How can a small antibody domain cover a surface that is oily in one spot and charged or polar in the next? That is the problem posed by this site on the target, a YARHG domain-containing protein from Devosia. Oily target residues such as Y23, L42, V50 and M53 sit among the acids E24 and E49 and the polar Q41, S43, S46 and Q56. A binder must bury the first group without leaving the second unsatisfied.

Target sequence: MLRGFVLTLALLAGTGAAMANCYEGLGCDDSAYFSKPQLRQLSCQSLWEVRNMIYQQNGYCFQSDRARKVFSNAGCWINDQGAVKLNVYERKNVATIAEVEKSRGCN

The binder is a nanobody, a single antibody domain that reaches its target mainly through three loops, CDR1, CDR2 and CDR3. Residues are numbered sequentially along each chain as shown, not by an antibody scheme.

Starting binder sequence: QVQLVESGGGLVQAEGSLRLSCLVSGDTSLIIYMGWYRQAPGKQREFVARILFNGDTTYADSVRGRFTISKDNSKKTLYLQMGSLQPEDTAVYYCRLLAPEDYWGQGTQVTVSS

Structure prediction before any mutation:
């Protein structure tokens, strides 16, 4: 009985924790589709940061001065934004946030 | 009306510790994250740490392992526990709340002497 518990714990210790960004009212960026009405309540700065946090959690190394003032490149490994792998939720959320940014005239 | 008030700054010797506090007042909703930034004399303000609504944390590489961000929702307070402080940690530390709007505190001075 005790031997089975030890094996189970060892297998679980080999998995990393989920690194999703989760927001009140929006949900988690890698497992929920963000709603346009809620995104429209955010400032241009908040929209820009939420969109870029998707790239940060997926290993993107920020290149612009603006992004490097806000985001840490600690532990990043991908220099080409186009090479960053996003799941279906993350791809849709990036597109939706960008659409809201454009419709609001965000820089 | 949202306000952020930092406290806990001061003078400390190298290898010392400080705990910064940030009291949040006013109605808040749709919080993206809370965080700490710092600005040393003659330098640009830089990211230190943030904590998301779900409790997930992110740190600048220069402070990882030495600083710990935390929050107490019942007291509406954000904390930064700073350990193993070095002279290069000398800066004004700012509390930030990113919600629908972007809020900043007034800053608290941290000075680390050798």
């Amino acid at each position: 009985m005790l031997r089975g518990f030890v094996l189970t714990l060892a297998l679980l210790a080999g998995t990393g924790a989920a690194m999703a960004n989760c927001y009140e009212g929006l949900g988690c960026d890698d497992s929920a589709y963000f709603s346009k009405p809620q995104l429209r309540q955010l400032s241009c700065q908040s929209l820009w940061e939420v969109r870029n946090m998707i790239y940060q959690q997926n290993g993107y190394c920020f290149q612009s001065d603006r992004a490097r003032k806000v985001f840490s490149n600690a532990g990043c490994w991908i220099n080409d934004q186009g090479a960053v792998k996003l799941n279906v939720y993350e791809r849709k959320n990036v597109a939706t946030i960008a659409e809201v940014e454009k419709s609001r005239g965000c820089n | 009306q949202v306000q952020l008030v930092e406290s806990g700054g001061g003078l400390v010797q190298a290898e010392g510790s400080l705990r910064l506090s940030c009291l949040v007042s006013g109605d808040t909703s749709l919080i993206i994250y809370m965080g700490w930034y710092r600005q040393a004399p003659g330098k640009q303000r830089e990211f230190v740490a943030r904590i998301l609504f779900n409790g997930d944390t992110t740190y600048a590489d220069s402070v990882r392992g030495r600083f710990t961000i935390s929050k107490d929702n019942s007291k509406k307070t954000l904390y930064l526990q700073m350990g193993s402080l070095q002279p290069e940690d000398t800066a004004v530390y700012y509390c930030r709340l990113l919600a629908p709007e972007d809020y900043w505190g007034q800053g608290t001075q941290v000075t680390v002497s050798s």

In the starting model, binder R96 forms a salt bridge with target E49, binder Y33 hydrogen-bonds to the same acid, and binder I32 packs against target Y23, L42 and V50. Structures and binding effects alike are computed; plausible as they may be, nothing here has been measured.

Each step makes one or more mutations to the reference, meaning the best design so far. A mutation joins the reference only if the predicted binding improves.

Problem: L98 lies in CDR3. Does L98Y give this binder better affinity for the target than the reference has?

Solution: No, the predicted affinity is far poorer, and the reference keeps L98. That leucine packs on target S46 and E49. With tyrosine, the model finds no placement it can trust, so the new contacts cannot be read. Tyrosine's larger, more polar side chain may simply suit this spot less well.

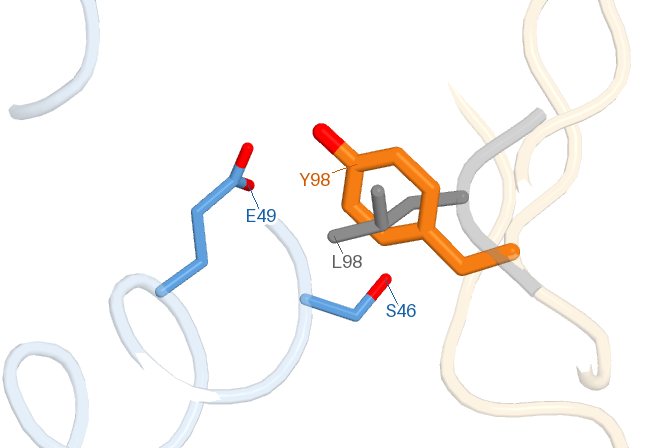
L98Y in close-up, with the old side chain gray, the new one orange and target residues S46 and E49 blue. Each close-up shows one of several predicted models, with close polar atoms joined by dashes; a bond that most other predictions lack is treated as absent in the text.

Problem: L52 is in CDR2. Is the L52E variant predicted to bind the target more strongly?

Solution: No, it appears to bind much more weakly, so L52 stays. The leucine packs on target N21 and M53. Glutamate leaves the model without a reliable pose. A likely reason is that a negative charge is a poor partner for the oily M53.

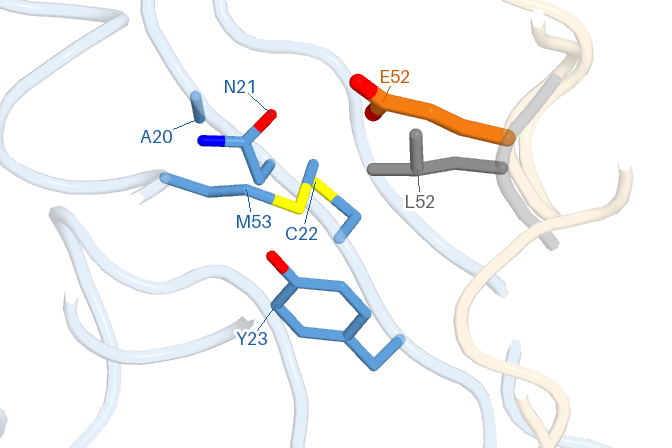
L52E in close-up, with target residues A20, N21, C22, Y23 and M53.

Problem: Two neighbouring CDR3 residues change together. Would L98E/P100K be a gain or a loss for binding to the target?

Solution: A loss, and a large one by prediction; neither mutation is kept. In the reference, L98 packs on target S46 and E49, while the backbone of P100 hydrogen-bonds to S43. Neither replacement has a dependable position in the model. Placing E98 where L98 met the acid E49 would probably cause repulsion, but the step cannot separate that from the effect of K100.

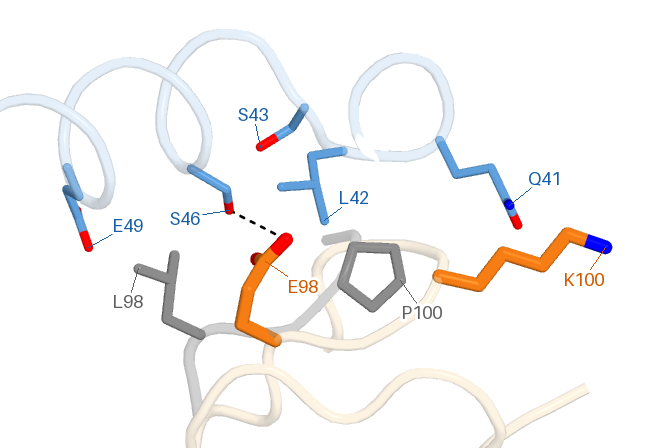
L98E/P100K in close-up, with target residues Q41, L42, S43, S46 and E49.

Problem: F53 sits in CDR2. How is the thermodynamic favourability of binding affected by F53L?

Solution: It goes down, according to the prediction, and F53 remains in the reference. Both the phenylalanine and the leucine pack on target E24, so the listed contacts do not account for the drop. Leucine is oily too, but it is smaller and has no aromatic ring, which may be what is missed.

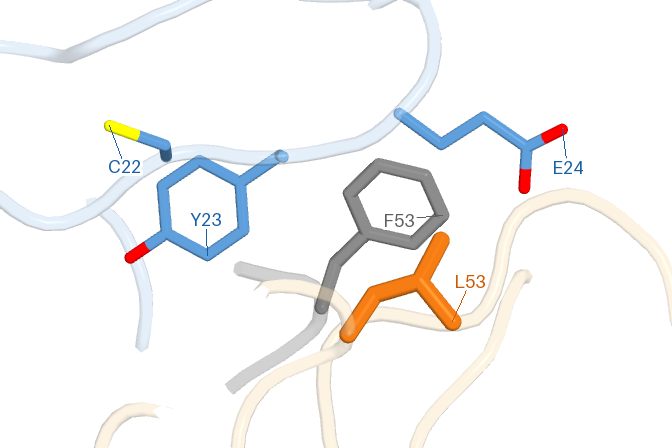
F53L in close-up, with target residues C22, Y23 and E24.

Problem: Position 52 in CDR2 is tried with another residue. If L52P were the only difference from the reference, would binding remain the same?

Solution: No, it would be expected to decrease, and L52 is retained. Proline holds no steady contact with the target, whereas the leucine packs on N21 and M53. Elsewhere, binder F53 picks up target C22, but binder I32 loses L42. The smaller proline probably offers too little oily surface to replace leucine.

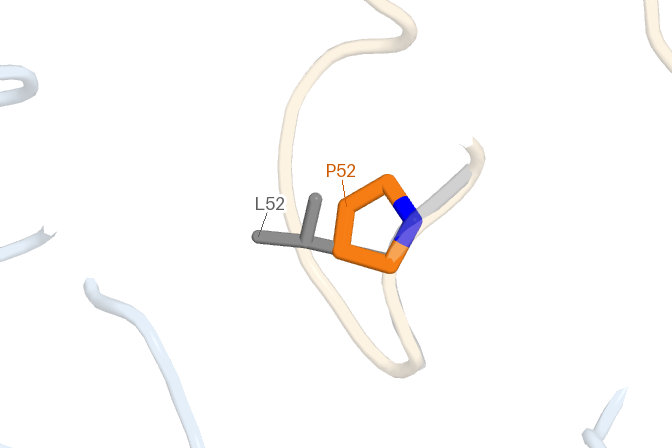
L52P in close-up, with the old binder laid onto the new pose and no target residue near enough to be drawn.

Problem: One mutation is in CDR2 and the other in CDR3. Does Y59H/P100A do anything to binding at all?

Solution: Yes, it is predicted to strengthen it, and both mutations enter the reference. Y59 only grazes target S72 and A74, and H59 has no steady contact. A100 keeps the mutual backbone hydrogen bonding with target S43 but loses a further bond from its own backbone to that residue. These contacts do not explain the improvement, and the step cannot say which mutation earns it.

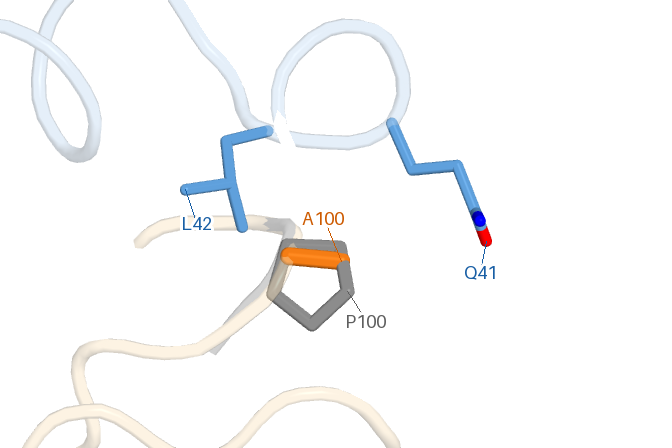
The P100A part of Y59H/P100A in close-up, with target residues Q41 and L42.

Problem: The reference now carries H59 and A100. Does L52I/L98F, one change in CDR2 and one in CDR3, give it better affinity for the target?

Solution: No, far poorer affinity is predicted, and both leucines stay. I52 still packs on target N21, and F98 adds Q45 to the S46 and E49 contacts of L98. Yet the backbone hydrogen bonds from L30 to E24 and between A100 and S43 disappear, as does F47's packing on S72. New contacts from L30 to G25 and D61 to S72 do not make up for this. The bulkier F98 may disturb its surroundings, though I52 could share the blame.

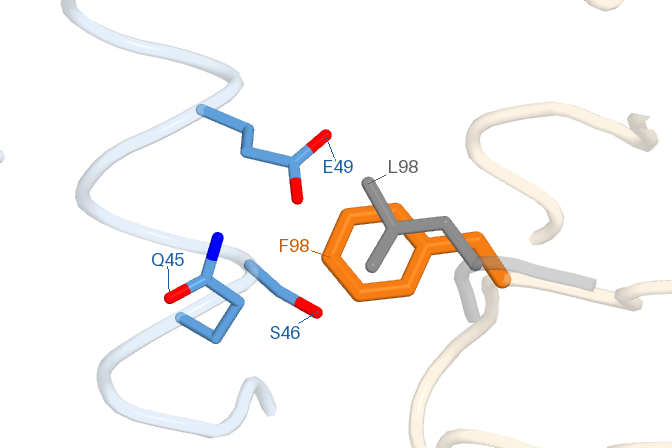
The L98F part of L52I/L98F in close-up, with target residues Q45, S46 and E49.

Problem: The same two loops change again. Is the L52W/A100S variant predicted to bind the target more strongly?

Solution: No, it appears to bind much more weakly, and the reference is unchanged. W52 packs on target M53 rather than N21, while S100 keeps its backbone pairing with S43. Three other contacts go: binder F47 with S72, R50's hydrogen bond to Q56, and N54 with C22. Tryptophan's bulk may be crowding its neighbours, but the serine cannot be ruled out as a contributor.

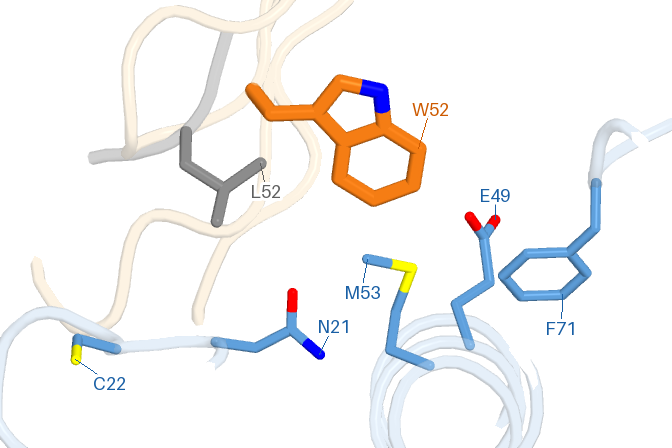
The L52W part of L52W/A100S in close-up, with target residues N21, C22, E49, M53 and F71.

Problem: I32 belongs to CDR1 and E101 to CDR3. Would I32D/E101I be a gain or a loss for binding to the target?

Solution: A loss, again predicted to be large, so neither is adopted. I32 packs on target Y23, L42 and V50; D32 instead packs on C22 and hydrogen-bonds to its backbone. Residue 101 makes only glancing contact either way. The whole pose shifts: Y37 gains a hydrogen bond to E49, and R96 and D102 gain them to S46, but L30 leaves Q41 and L42, and the I31 backbone loses its bond to E24. A charged aspartate is probably ill suited to the oily pocket, although I101 changes too.

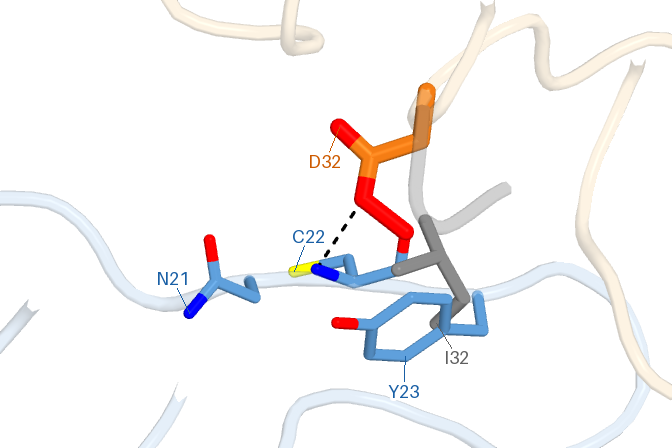
The I32D part of I32D/E101I in close-up, with the old binder laid onto the new pose and target residues N21, C22 and Y23.

Problem: T58 lies in CDR2. How is the thermodynamic favourability of binding affected by T58I?

Solution: It goes down in the prediction, and T58 stays. The threonine has no steady contact with the target, and the isoleucine only brushes Q56. L30 gains G25, but I32 loses L42, F47 loses S72, and R50 loses its hydrogen bond to Q56. An oily side chain beside the polar Q56 is a plausible source of the trouble.

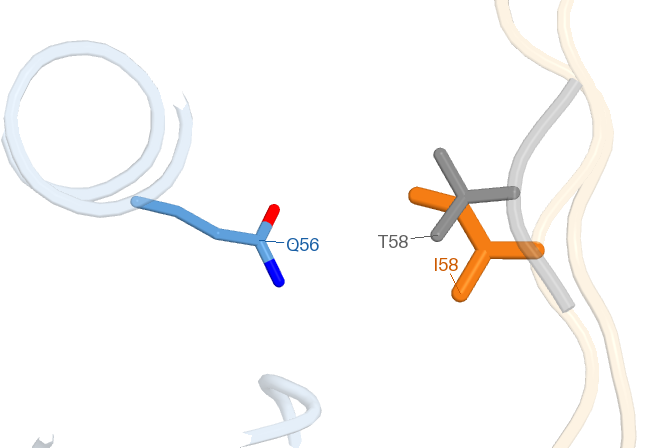
T58I in close-up, with target residue Q56.

Problem: Position 32 in CDR1 is now tested alone. If I32F were the only difference from the reference, would binding remain the same?

Solution: No, it would be expected to decrease sharply, so I32 is kept. F32 holds on to target Y23, L42 and V50 and adds L26 and S46. Meanwhile its neighbour L30 loses both its backbone hydrogen bond to E24 and its packing on L42, and F47 comes away from S72. The larger ring may gain its extra contacts at the neighbours' expense.

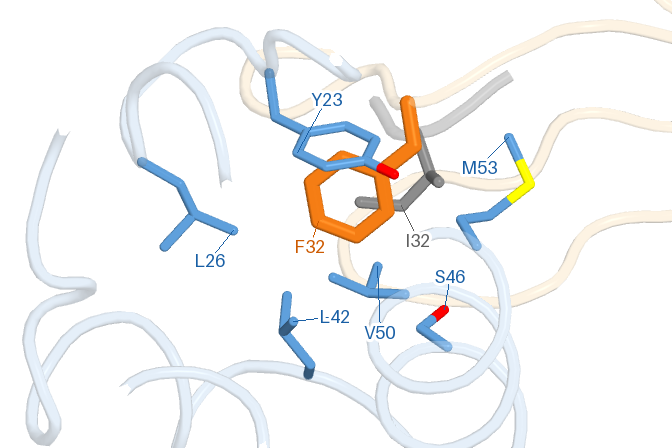
I32F in close-up, with target residues Y23, L26, L42, S46, V50 and M53.

Problem: L30 is in CDR1, and A100P puts back the starting residue in CDR3. Does L30G/A100P do anything to binding at all?

Solution: Yes, it is predicted to weaken it greatly, and the reference keeps L30 and A100. G30 retains the backbone hydrogen bond to target E24 but loses the packing on Q41 and L42, as expected of a residue with no side chain to offer. P100 keeps the backbone pairing with S43. The two effects cannot be separated here.

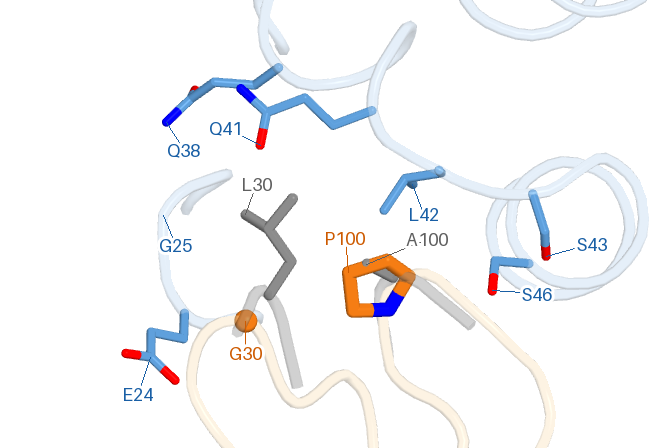
L30G/A100P in close-up, with target residues E24, G25, Q38, Q41, L42, S43 and S46.

Problem: Y33 sits in CDR1 and D102 in CDR3. Does Y33W/D102S give this binder better affinity for the target than the reference has?

Solution: No, the predicted affinity is far poorer, and neither mutation is kept. Y33 hydrogen-bonds to target E49 and packs on E49 and M53; W33 keeps only M53. Residue 102 stays at the margin. New hydrogen bonds from Y37 to the backbone of V70, and from the A100 backbone to S43 and S46, do not rescue the variant. Losing tyrosine's hydroxyl, and with it the link to E49, probably matters, though S102 may contribute.

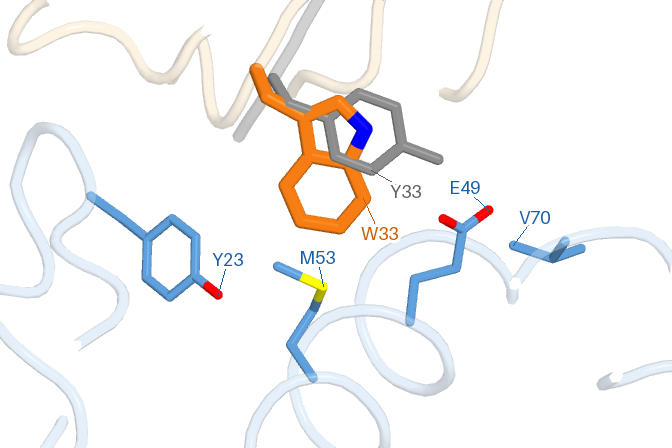
The Y33W part of Y33W/D102S in close-up, with target residues Y23, E49, M53 and V70.

Problem: N54 is in CDR2. Is the N54S variant predicted to bind the target more strongly?

Solution: Yes, it appears to bind more strongly, and S54 joins H59 and A100 in the reference. The contacts alone would not suggest this. N54 packs on target C22, while S54 only skims it; F47 loses S72, and R50 loses its hydrogen bond to Q56. The one listed gain is I31 packing on E24. The smaller serine is evidently tolerated, but the cause of the improvement stays open.

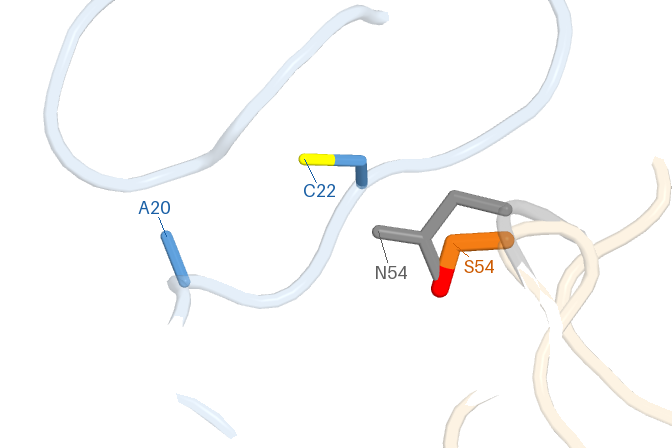
N54S in close-up, with target residues A20 and C22.

Problem: T58I returns, this time in a reference that carries S54. Would T58I be a gain or a loss for binding to the target?

Solution: A loss, predicted to be large in this setting, and T58 stays. I58 again does no more than brush target Q56, and no other listed contact changes. The contacts therefore say little about the size of the drop. As before, an oily group next to a polar glutamine is a reasonable suspect.

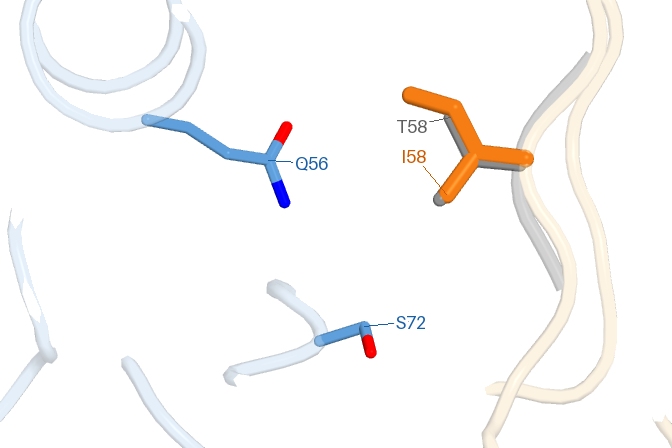
T58I in the later reference in close-up, with target residues Q56 and S72.

Problem: Position 30 in CDR1 is changed on its own. How is the thermodynamic favourability of binding affected by L30F?

Solution: It goes down, by prediction, and L30 remains. F30 packs on target L26 and Q38 as well as Q41 and L42, F47 regains S72, and R50 regains its bond to Q56. Against that, residue 30 gives up its backbone hydrogen bond to E24, and I31 loses its backbone bonds and packing there. The larger ring may cost the loop its hold on E24.

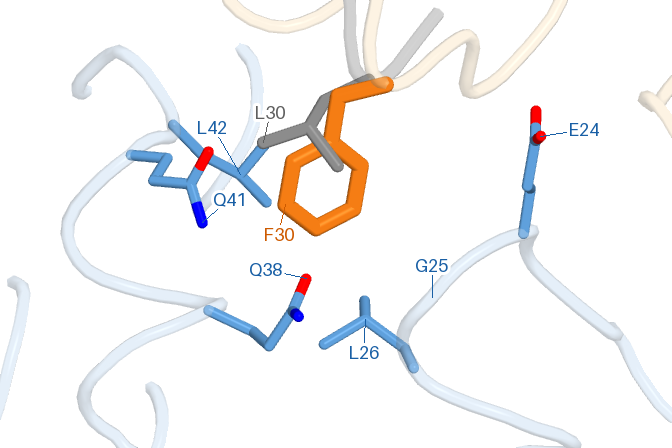
L30F in close-up, with target residues E24, G25, L26, Q38, Q41 and L42.

Problem: One mutation falls in CDR1 and one in CDR3. If Y33F/A100G were the only difference from the reference, would binding remain the same?

Solution: No, it would be expected to decrease greatly, so Y33 and A100 stay. F33 still packs on target M53 but loses both its packing on E49 and its hydrogen bond to it. G100 keeps the backbone pairing with S43. R50 gains M53 and Q56, while I31 loses contacts with E24 and Q44 loses a hydrogen bond to K69. Phenylalanine is tyrosine without the hydroxyl, so the lost bond is a likely factor, with G100 a possible second.

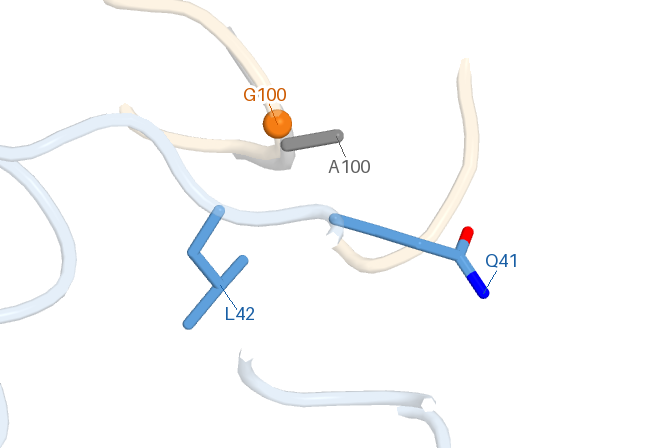
The A100G part of Y33F/A100G in close-up, with target residues Q41 and L42.

Problem: D56 lies in CDR2. Does D56G do anything to binding at all?

Solution: Yes, it is predicted to strengthen it, and G56 enters the reference. D56 merely grazes target M19 and A20, and G56 touches nothing steadily. Elsewhere, R50 gains a hydrogen bond to Q56, and S54 packs on C22. Removing a charge from beside the oily M19 and A20 may help.

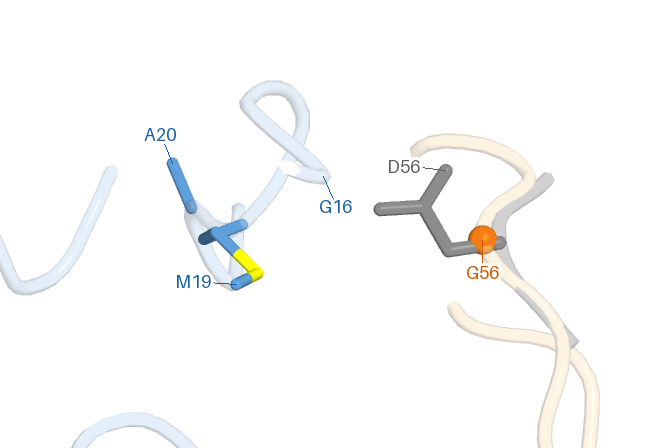
D56G in close-up, with target residues G16, M19 and A20.

The best design overall is therefore the starting binder with Y59H/P100A/N54S/D56G, and it is predicted to bind far more strongly than the start.

Final binder sequence: QVQLVESGGGLVQAEGSLRLSCLVSGDTSLIIYMGWYRQAPGKQREFVARILFSGGTTHADSVRGRFTISKDNSKKTLYLQMGSLQPEDTAVYYCRLLAAEDYWGQGTQVTVSS

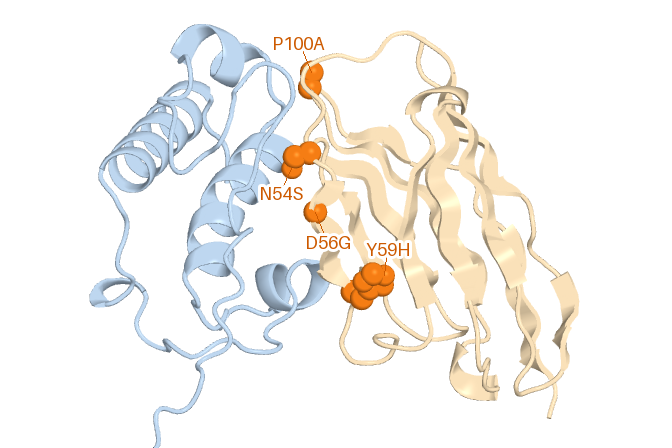
The whole final complex, with the target pale blue, the binder pale orange and the side chains that differ from the start shown as orange spheres.

What does this target want from a binder? The predictions favor a tyrosine at binder position 33, which can both hydrogen-bond to target E49 and pack on M53; tryptophan and phenylalanine each lose the E49 contacts, though both were tried alongside a second mutation. R96 adds a salt bridge to the same acid and was never varied, so its importance is inferred from the model alone.

Around this polar anchor, the predictions favor medium-sized oily side chains: L30 against Q41 and L42, I32 against Y23 and V50, L52 against N21, and L98 against S46 and E49. Larger aromatic rings are predicted to do worse at 30, 32 and 98 even when they touch more of the target, so more contact is not automatically better. Glutamate at 52 is also disfavored, as are acids at 32 and 98, with less certainty because those came in pairs. At 53, by contrast, phenylalanine is preferred to leucine.

The CDR1 backbone should stay free to hydrogen-bond with E24, and that of residue 100 with S43. Alanine at 100 belongs to the best design, but its own share of the benefit is unproven, as is that of H59. At the edge of CDR2, the predictions favor small residues, serine at 54 and glycine at 56, and advise against an oily isoleucine at 58.